User: The target is a putative bacterial toxin-antitoxin system toxin component of the PIN family.

Target sequence: MKKNFKTPIVFFNASVIIAGFISVNGGSAKLLKYVKENKIKGVISEIIYDEVLRKSEKIGISPGEIKRKLFLIFENINKAPNEKLVQKFNNVVTDLGDSHVLASYIETKADFLVTLDKKHLLILTKKIKGLKIVSPKQLIERL

Starting binder: SVPIPEIAELKALRRRWQERYRRVAREYAAGAGGAKQEQLAADLEDMSDLIDAITQQIEEAEENLAAED

In silico complex, binder last:
């Protein structure tokens, strides 16, 4: 029996999920398809789940449809991250709203954090060793 | 590749959200106070994030189109 290659674990920032709902032809949508095809393992937190629901409803997707889409893509929704770890990242981020994203990325032990946030999150990969923060294009290129 | 009609659709979507943002911003500036004011501020933040997301999709589509030339 042949063993499978290890599937990368990817923590998704809400921006990527929302972008994939907005535009079906972009890199974000392609990554969501890869999660459904089990080419990558997608993980999110309760905070990301709630953000996606709130913002997707504003663009006219019903709450029921958003929940169905997220259920089909993400098998598990992780609890909000430990507050002490979030507070530790408050000293690192330029936007305090990003601390929970980094904390969840670490707690879920994901191989990558995928985001569209160039100003606040993507720049951190150059400043902090061991953080693998990538855009959808960068992640697709590594797969 | 991203088709040209999708870029136009994304730009139209962004214009619609920018108009909605301006309406909510005027209501916020009118100073409702209390829980209503807090809700309007949260809505403005969400709308700003959505406009940014649409803008990034437009930029990605335009970059992909330019790379095909």
């Amino acid at each position: 029996m042949k063993k499978n290659f290890k599937t990368p674990i990817v923590f998704f920032n809400a921006s990527v999920i929302i972008a994939g709902f907005i535009s079906v032809n972009g890199g974000s949508a392609k990554l969501l398809k890869y999660v459904k095809e089990n080419k990558i393992k997608g993980v999110i937190s309760e905070i990301i789940y709630d953000e996606v629901l709130r913002k997707s409803e504003k663009i006219g997707i019903s709450p029921g449809e958003i929940k169905r889409k997220l259920f089909l893509i993400f098998e598990n929704i992780n609890k909000a991250p430990n507050e002490k770890l979030v507070q530790k990242f408050n000293n690192v981020v330029t936007d305090l709203g990003d601390s929970h994203v980094l904390a969840s990325y670490i707690e879920t032990k994901a191989d990558f954090l995928v985001t569209l946030d160039k100003k606040h999150l993507l720049i951190l990969t150059k400043k902090i060793k061991g953080l693998k923060i990538v855009s959808p294009k960068q992640l697709i290129e590594r797969l | 590749s991203v088709p040209i009609p999708e870029i136009a659709e994304l730009k139209a979507l962004r214009r619609r959200w920018q108009e909605r943002y301006r309406r909510v911003a005027r209501e916020y500036a009118a100073g409702a106070g209390g829980a209503k004011q807090e809700q309007l501020a949260a809505d403005l933040e969400d709308m700003s994030d959505l406009i940014d997301a649409i803008t990034q999709q437009i930029e990605e589509a335009e970059e992909n189109l330019a790379a095909e030339d």

Reply: The structures and binding effects here are a prediction model's presumably reasonable guesses, not measurements.

User: What does Q57L do to the binder?

Reply: Q57L is predicted to be strongly advantageous and becomes the incumbent. On binder helix 2, glutamine rests against target A19 and S23; leucine keeps both and adds I22. A nonpolar side chain plausibly suits that patch in this background. Elsewhere, binder E59 gains a salt bridge to target K118, while binder I54 leaves I22 and Q56 loses its hydrogen bond to the target's L116 backbone.

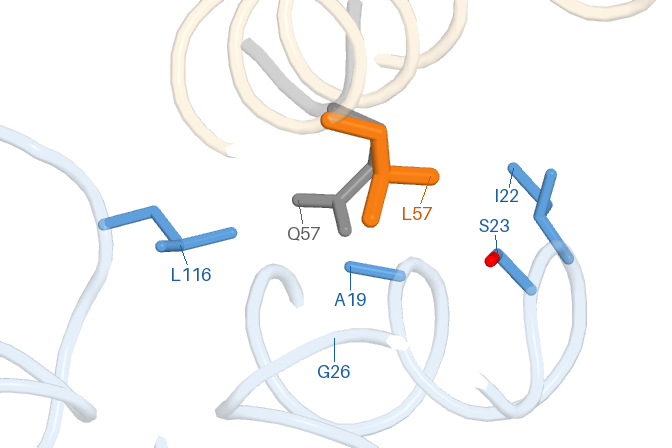
Q57L, with the old side chain gray, the new one orange, and target A19, I22, S23, G26 and L116 blue. Dashes in these pictures mark polar contacts in a single prediction; the description keeps to bonds found in a majority of the models.

User: How does D46E fare?

Reply: The calculation strongly disfavors D46E. This helix 2 aspartate lies against target R54, K55 and K58, forming salt bridges with R54 and K58. Glutamate retains only the R54 bridge, and binder D49 stops packing against K55. The charge is unchanged, so the extra length probably fits poorly.

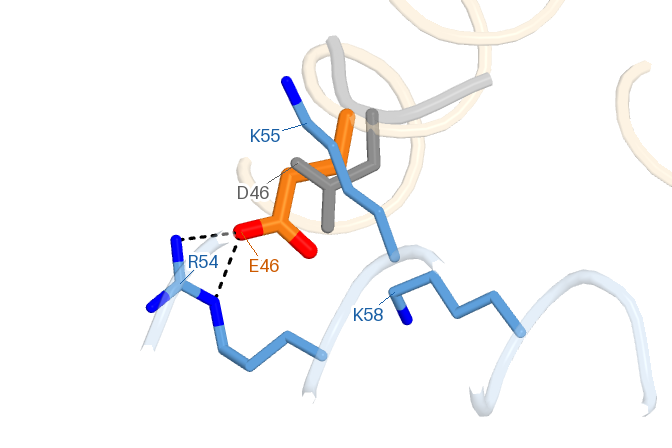
D46E beside target R54, K55 and K58.

User: And E9M?

Reply: E9M is predicted to be harmless but no better, so the incumbent stays. Neither side chain at this helix 1 position makes lasting contact with the target.

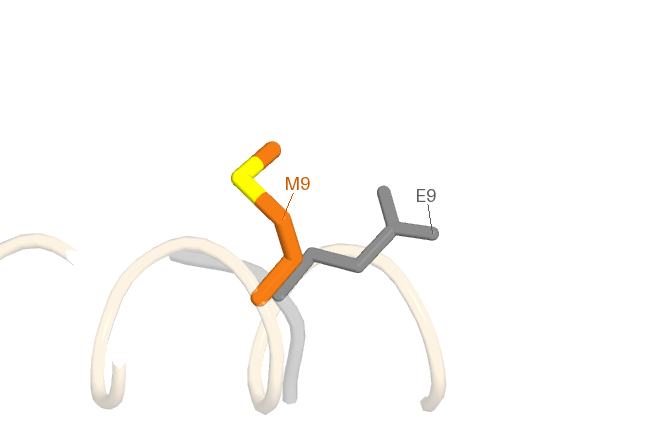
E9M, with no target residue near enough to draw.

User: What about D43Q?

Reply: D43Q is expected to hurt. The helix 2 aspartate pairs with target K58, whereas neutral glutamine finds no stable partner, and binder D46 also loses its K58 bridge. The likely cost is giving up these interactions with nothing in their place.

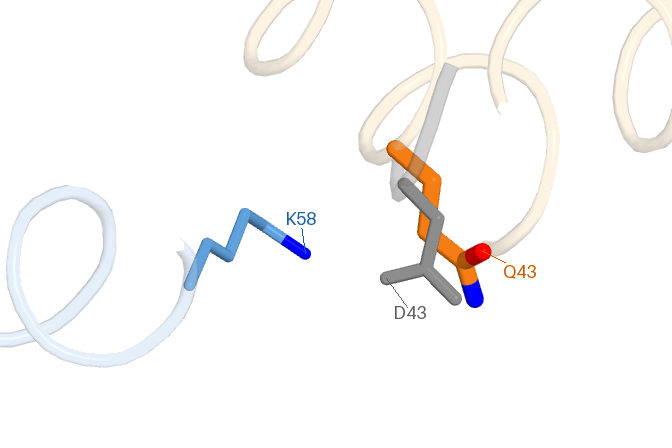
D43Q near target K58.

User: What happens with E6R?

Reply: E6R is predicted to be harmful. On helix 1, glutamate hydrogen-bonds to S23 and N25 in a target loop, while arginine merely leans on N25. A long, positive side chain may be a poor match there.

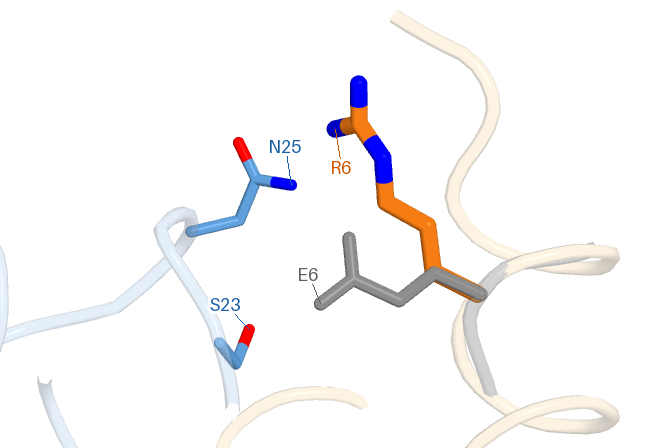
E6R with target S23 and N25.

User: How about A53I?

Reply: The calculation favors A53I, which joins Q57L in the incumbent. Alanine has no consistent target contact, but isoleucine reaches from helix 2 to target S15, I18 and A19, apparently filling a largely nonpolar space. Binder Q56 also recovers its hydrogen bond to the L116 backbone.

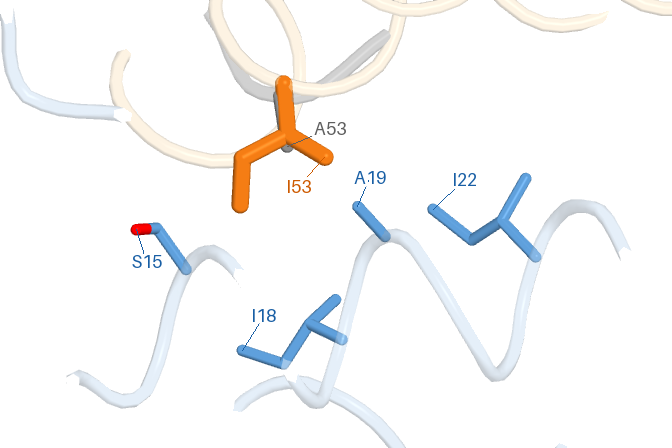
A53I among target S15, I18, A19 and I22.

User: What does E9M do on this incumbent?

Reply: Again E9M is predicted to be tolerated without gain, and it is not kept. Position 9 still has no regular partner, and binder V2 loses contact with target N25.

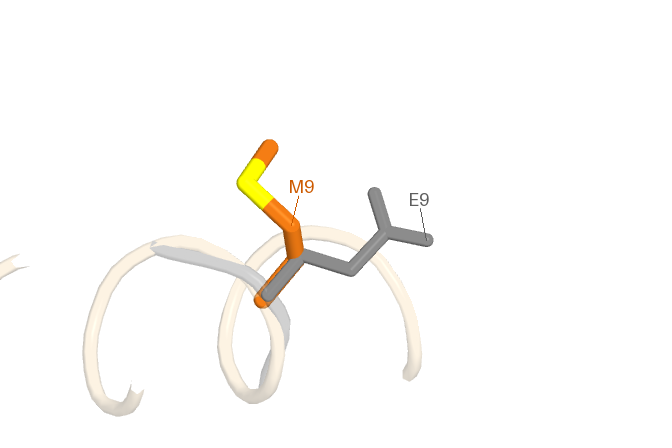
E9M, with no target residue within drawing range.

User: And V2L/P3D/D46P/L57M?

Reply: This variant is predicted to be very damaging. Proline at 46 gives up both salt bridges, touches only target K58 and may distort helix 2. Binder M57 loses target S23, and D3 loses proline's faint contact with N25. There are additions, including binder L2 reaching target G26 and binder E63 pairing with K118. D46P is a reasonable suspect, but it is not isolated.

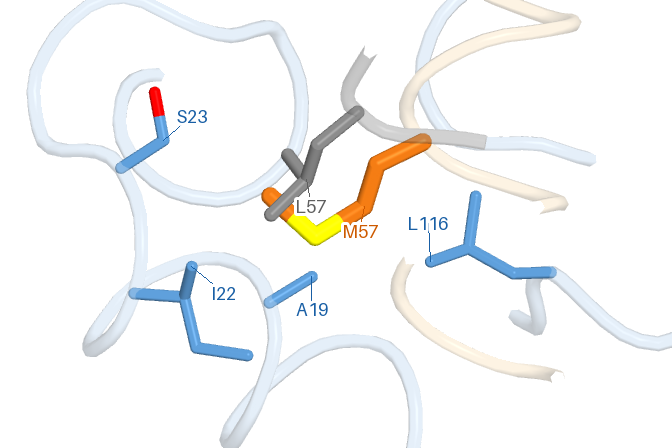
L57M with target A19, I22, S23 and L116.

User: What comes of E6T/E45A/D46Y/Q56I?

Reply: The combination is expected to hurt badly. Binder T6 lets go of target S23 and N25, and I56 stays against target L116 without the hydrogen bond. Y46 trades two salt bridges for a hydrogen bond to target K58, which also loses its bridge to binder D43. E45A removes a negative charge near target D95, but any relief seems outweighed.

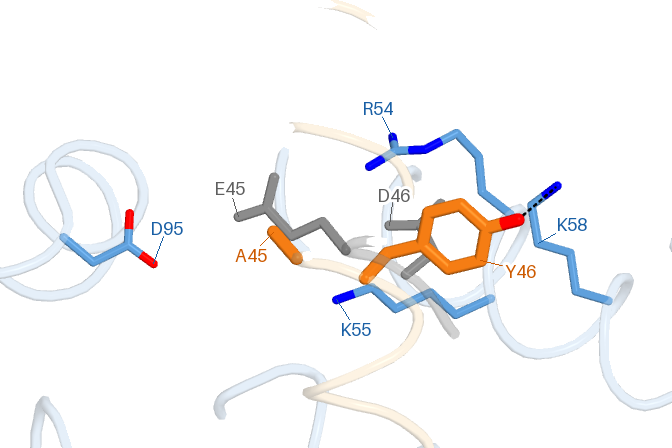
D46Y and E45A with target R54, K55, K58 and D95.

User: How does P3Y/E9M compare?

Reply: P3Y/E9M is predicted to be helpful, and both helix 1 mutations enter the incumbent. Tyrosine lies against target N25, which proline only grazes, although binder V2 loses that contact. M9 just brushes target I22. Since E9M alone changes little on the same background, P3Y probably supplies the gain, alone or in concert with it.

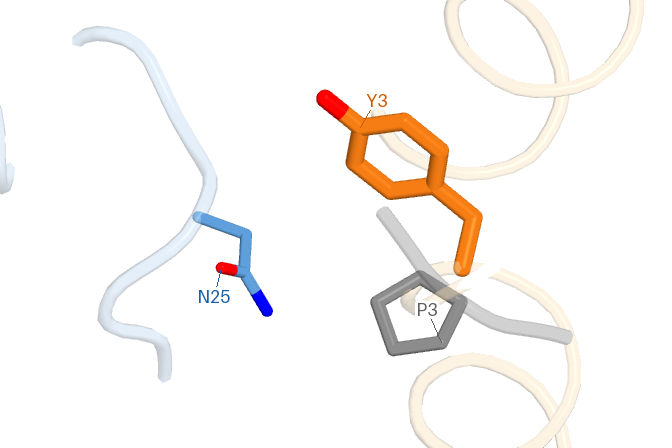
P3Y beside target N25.

User: What about E6K/E60Y?

Reply: E6K/E60Y is heavily disfavored by the calculation. Lysine loses the hydrogen bonds to target S23 and N25, echoing arginine. On helix 2, tyrosine contacts target G27 and K137 but lacks glutamate's hydrogen bond to the G27 backbone. Either mutation, or both, could be responsible.

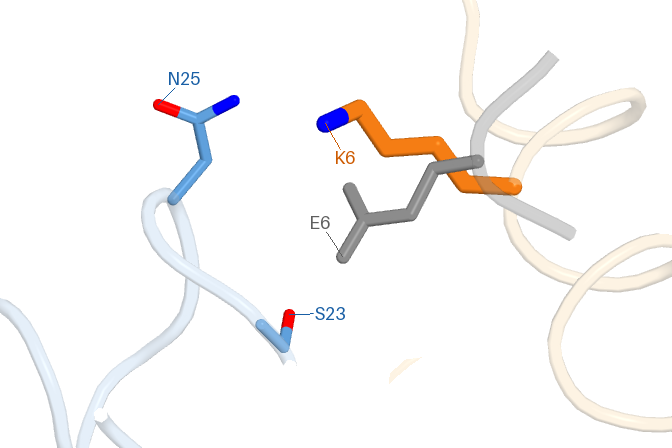
E6K near target S23 and N25.

User: And W17E/D43E/D46Y/Q56Y?

Reply: This set is predicted to be severely harmful. On helix 1, W17E abandons target K58 and I59, while binder positions 43 and 46 lose their salt bridges. Y56 leaves target L116 for S15, I18 and K55. The binder shifts, gaining salt bridges through its D49 and D52 but detaching its E6 from the target loop, so blame cannot be assigned to one mutation.

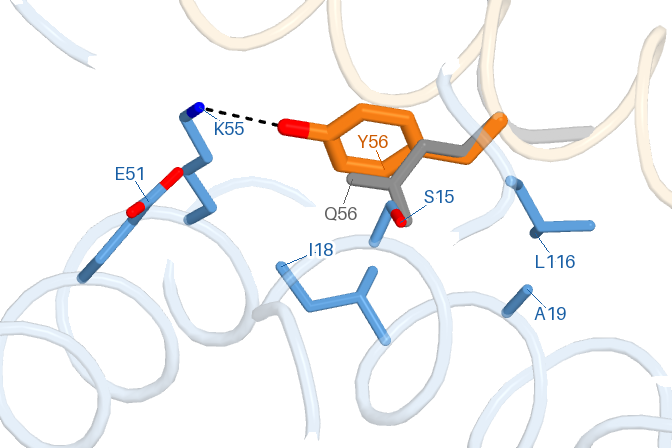
Q56Y, with the old binder overlaid on the new pose, near target S15, I18, A19, E51, K55 and L116.

User: What does L50Y do?

Reply: L50Y is expected to hurt. Like leucine, tyrosine on helix 2 sits against target K55, K58 and I59, and it adds a hydrogen bond to the K55 backbone. However, binder D46 loses its packing against R54 and K58, suggesting that the larger ring disturbs its neighbor.

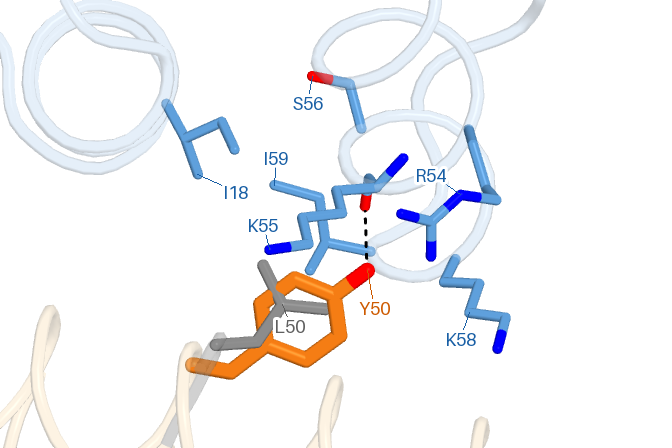
L50Y among target I18, R54, K55, S56, K58 and I59.

User: How does W17T/E45K/M47L/L57Q fare?

Reply: It is predicted to be advantageous, and all four mutations pass into the incumbent. Two previously unengaged helix 2 positions find partners: K45 forms a salt bridge with target D95, and L47 meets target K58. T17 keeps only a trace of tryptophan's contacts, at target I59, while Q57 touches target A19, I22 and S23 just as leucine does. The new contacts may offset the lost ring, but no mutation is isolated, so this does not show that glutamine beats leucine at 57.

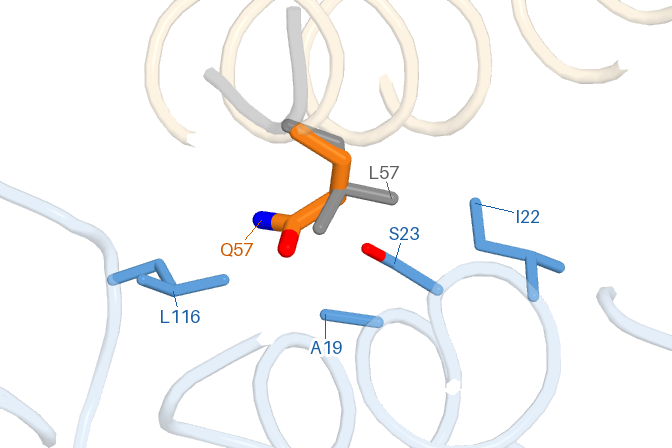
L57Q with target A19, I22, S23 and L116.

User: What about R22E?

Reply: The calculation is indifferent to R22E, and the incumbent stands. This helix 1 position has no persistent target contact with either charge.

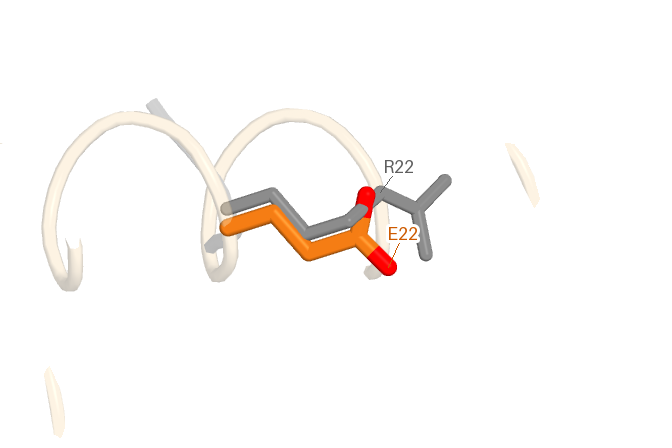
R22E, with no target residue close enough to show.

User: And E6T by itself?

Reply: E6T is predicted to be tolerated, though it is not adopted. Threonine only skims target S23 and N25, losing glutamate's hydrogen bonds. The contacts do not explain why this costs so little.

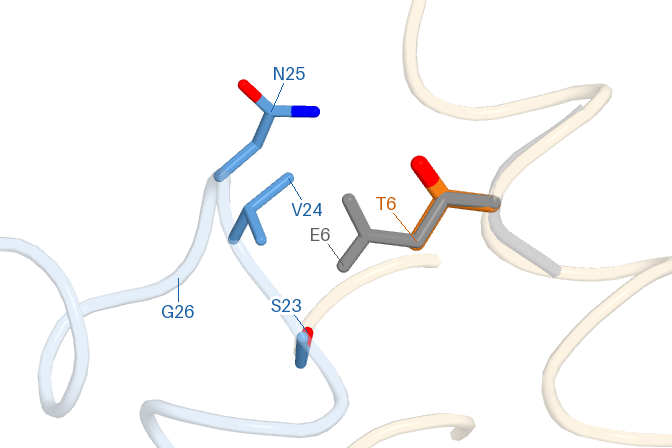
E6T beside target S23, V24, N25 and G26.

User: What happens with D43L?

Reply: D43L is expected neither to help nor to hurt, leaving the incumbent unchanged. Leucine loses the salt bridge but stays against target K58; binder R20 and L50 lose packing with target K58 and I18, respectively. Keeping contact with the lysine may distinguish leucine from glutamine, although the backgrounds also differ.

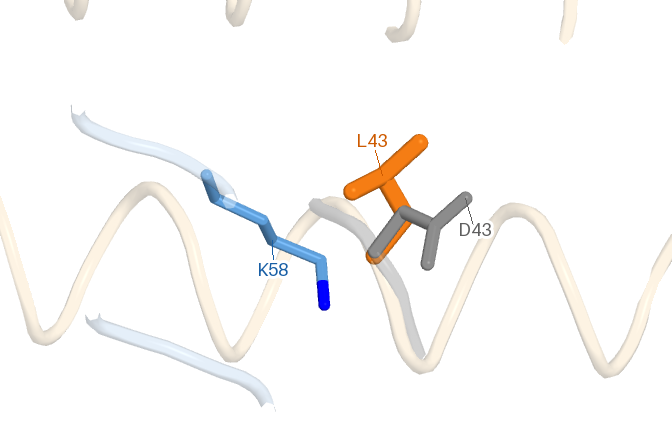
D43L next to target K58.

User: Which design comes out best, and what does this target want?

Reply: The best carries P3Y/E9M/W17T/E45K/M47L/A53I, with position 57 back to glutamine. The calculation strongly favors it over the start and models its interface confidently.

Its sequence: SVYIPEIAMLKALRRRTQERYRRVAREYAAGAGGAKQEQLAADLKDLSDLIDIITQQIEEAEENLAAED

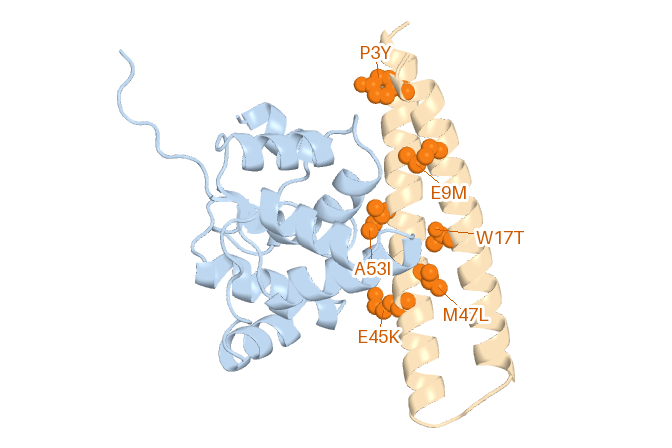
The final complex, with the target pale blue, the binder pale orange and side chains differing from the start as orange spheres.

The predictions favor a helix 2 that meets the target's basic R54, K55 and K58 with acidic side chains, especially a short aspartate at 46, supported by D49. Binder position 43 accepts aspartate or, in the final background, leucine. Binder K45 and L47 complement target D95 and K58, though their support comes only from a combined variant.

Against target I18, A19, I22 and I59, the predictions favor aliphatic packing, notably binder L50 and I53. Leucine at 57 is strongly favored early, yet glutamine makes the same contacts in the best design. Along the target's S23 to G27 stretch, binder Y3 supplies an aromatic surface, while E6 and E60 supply hydrogen bonds, with threonine tolerated at 6.

The calculation argues against glutamate at binder position 46, glutamine at 43, arginine at 6 and tyrosine at 50. Every combination that replaces D46 or puts lysine at 6 is also strongly disfavored.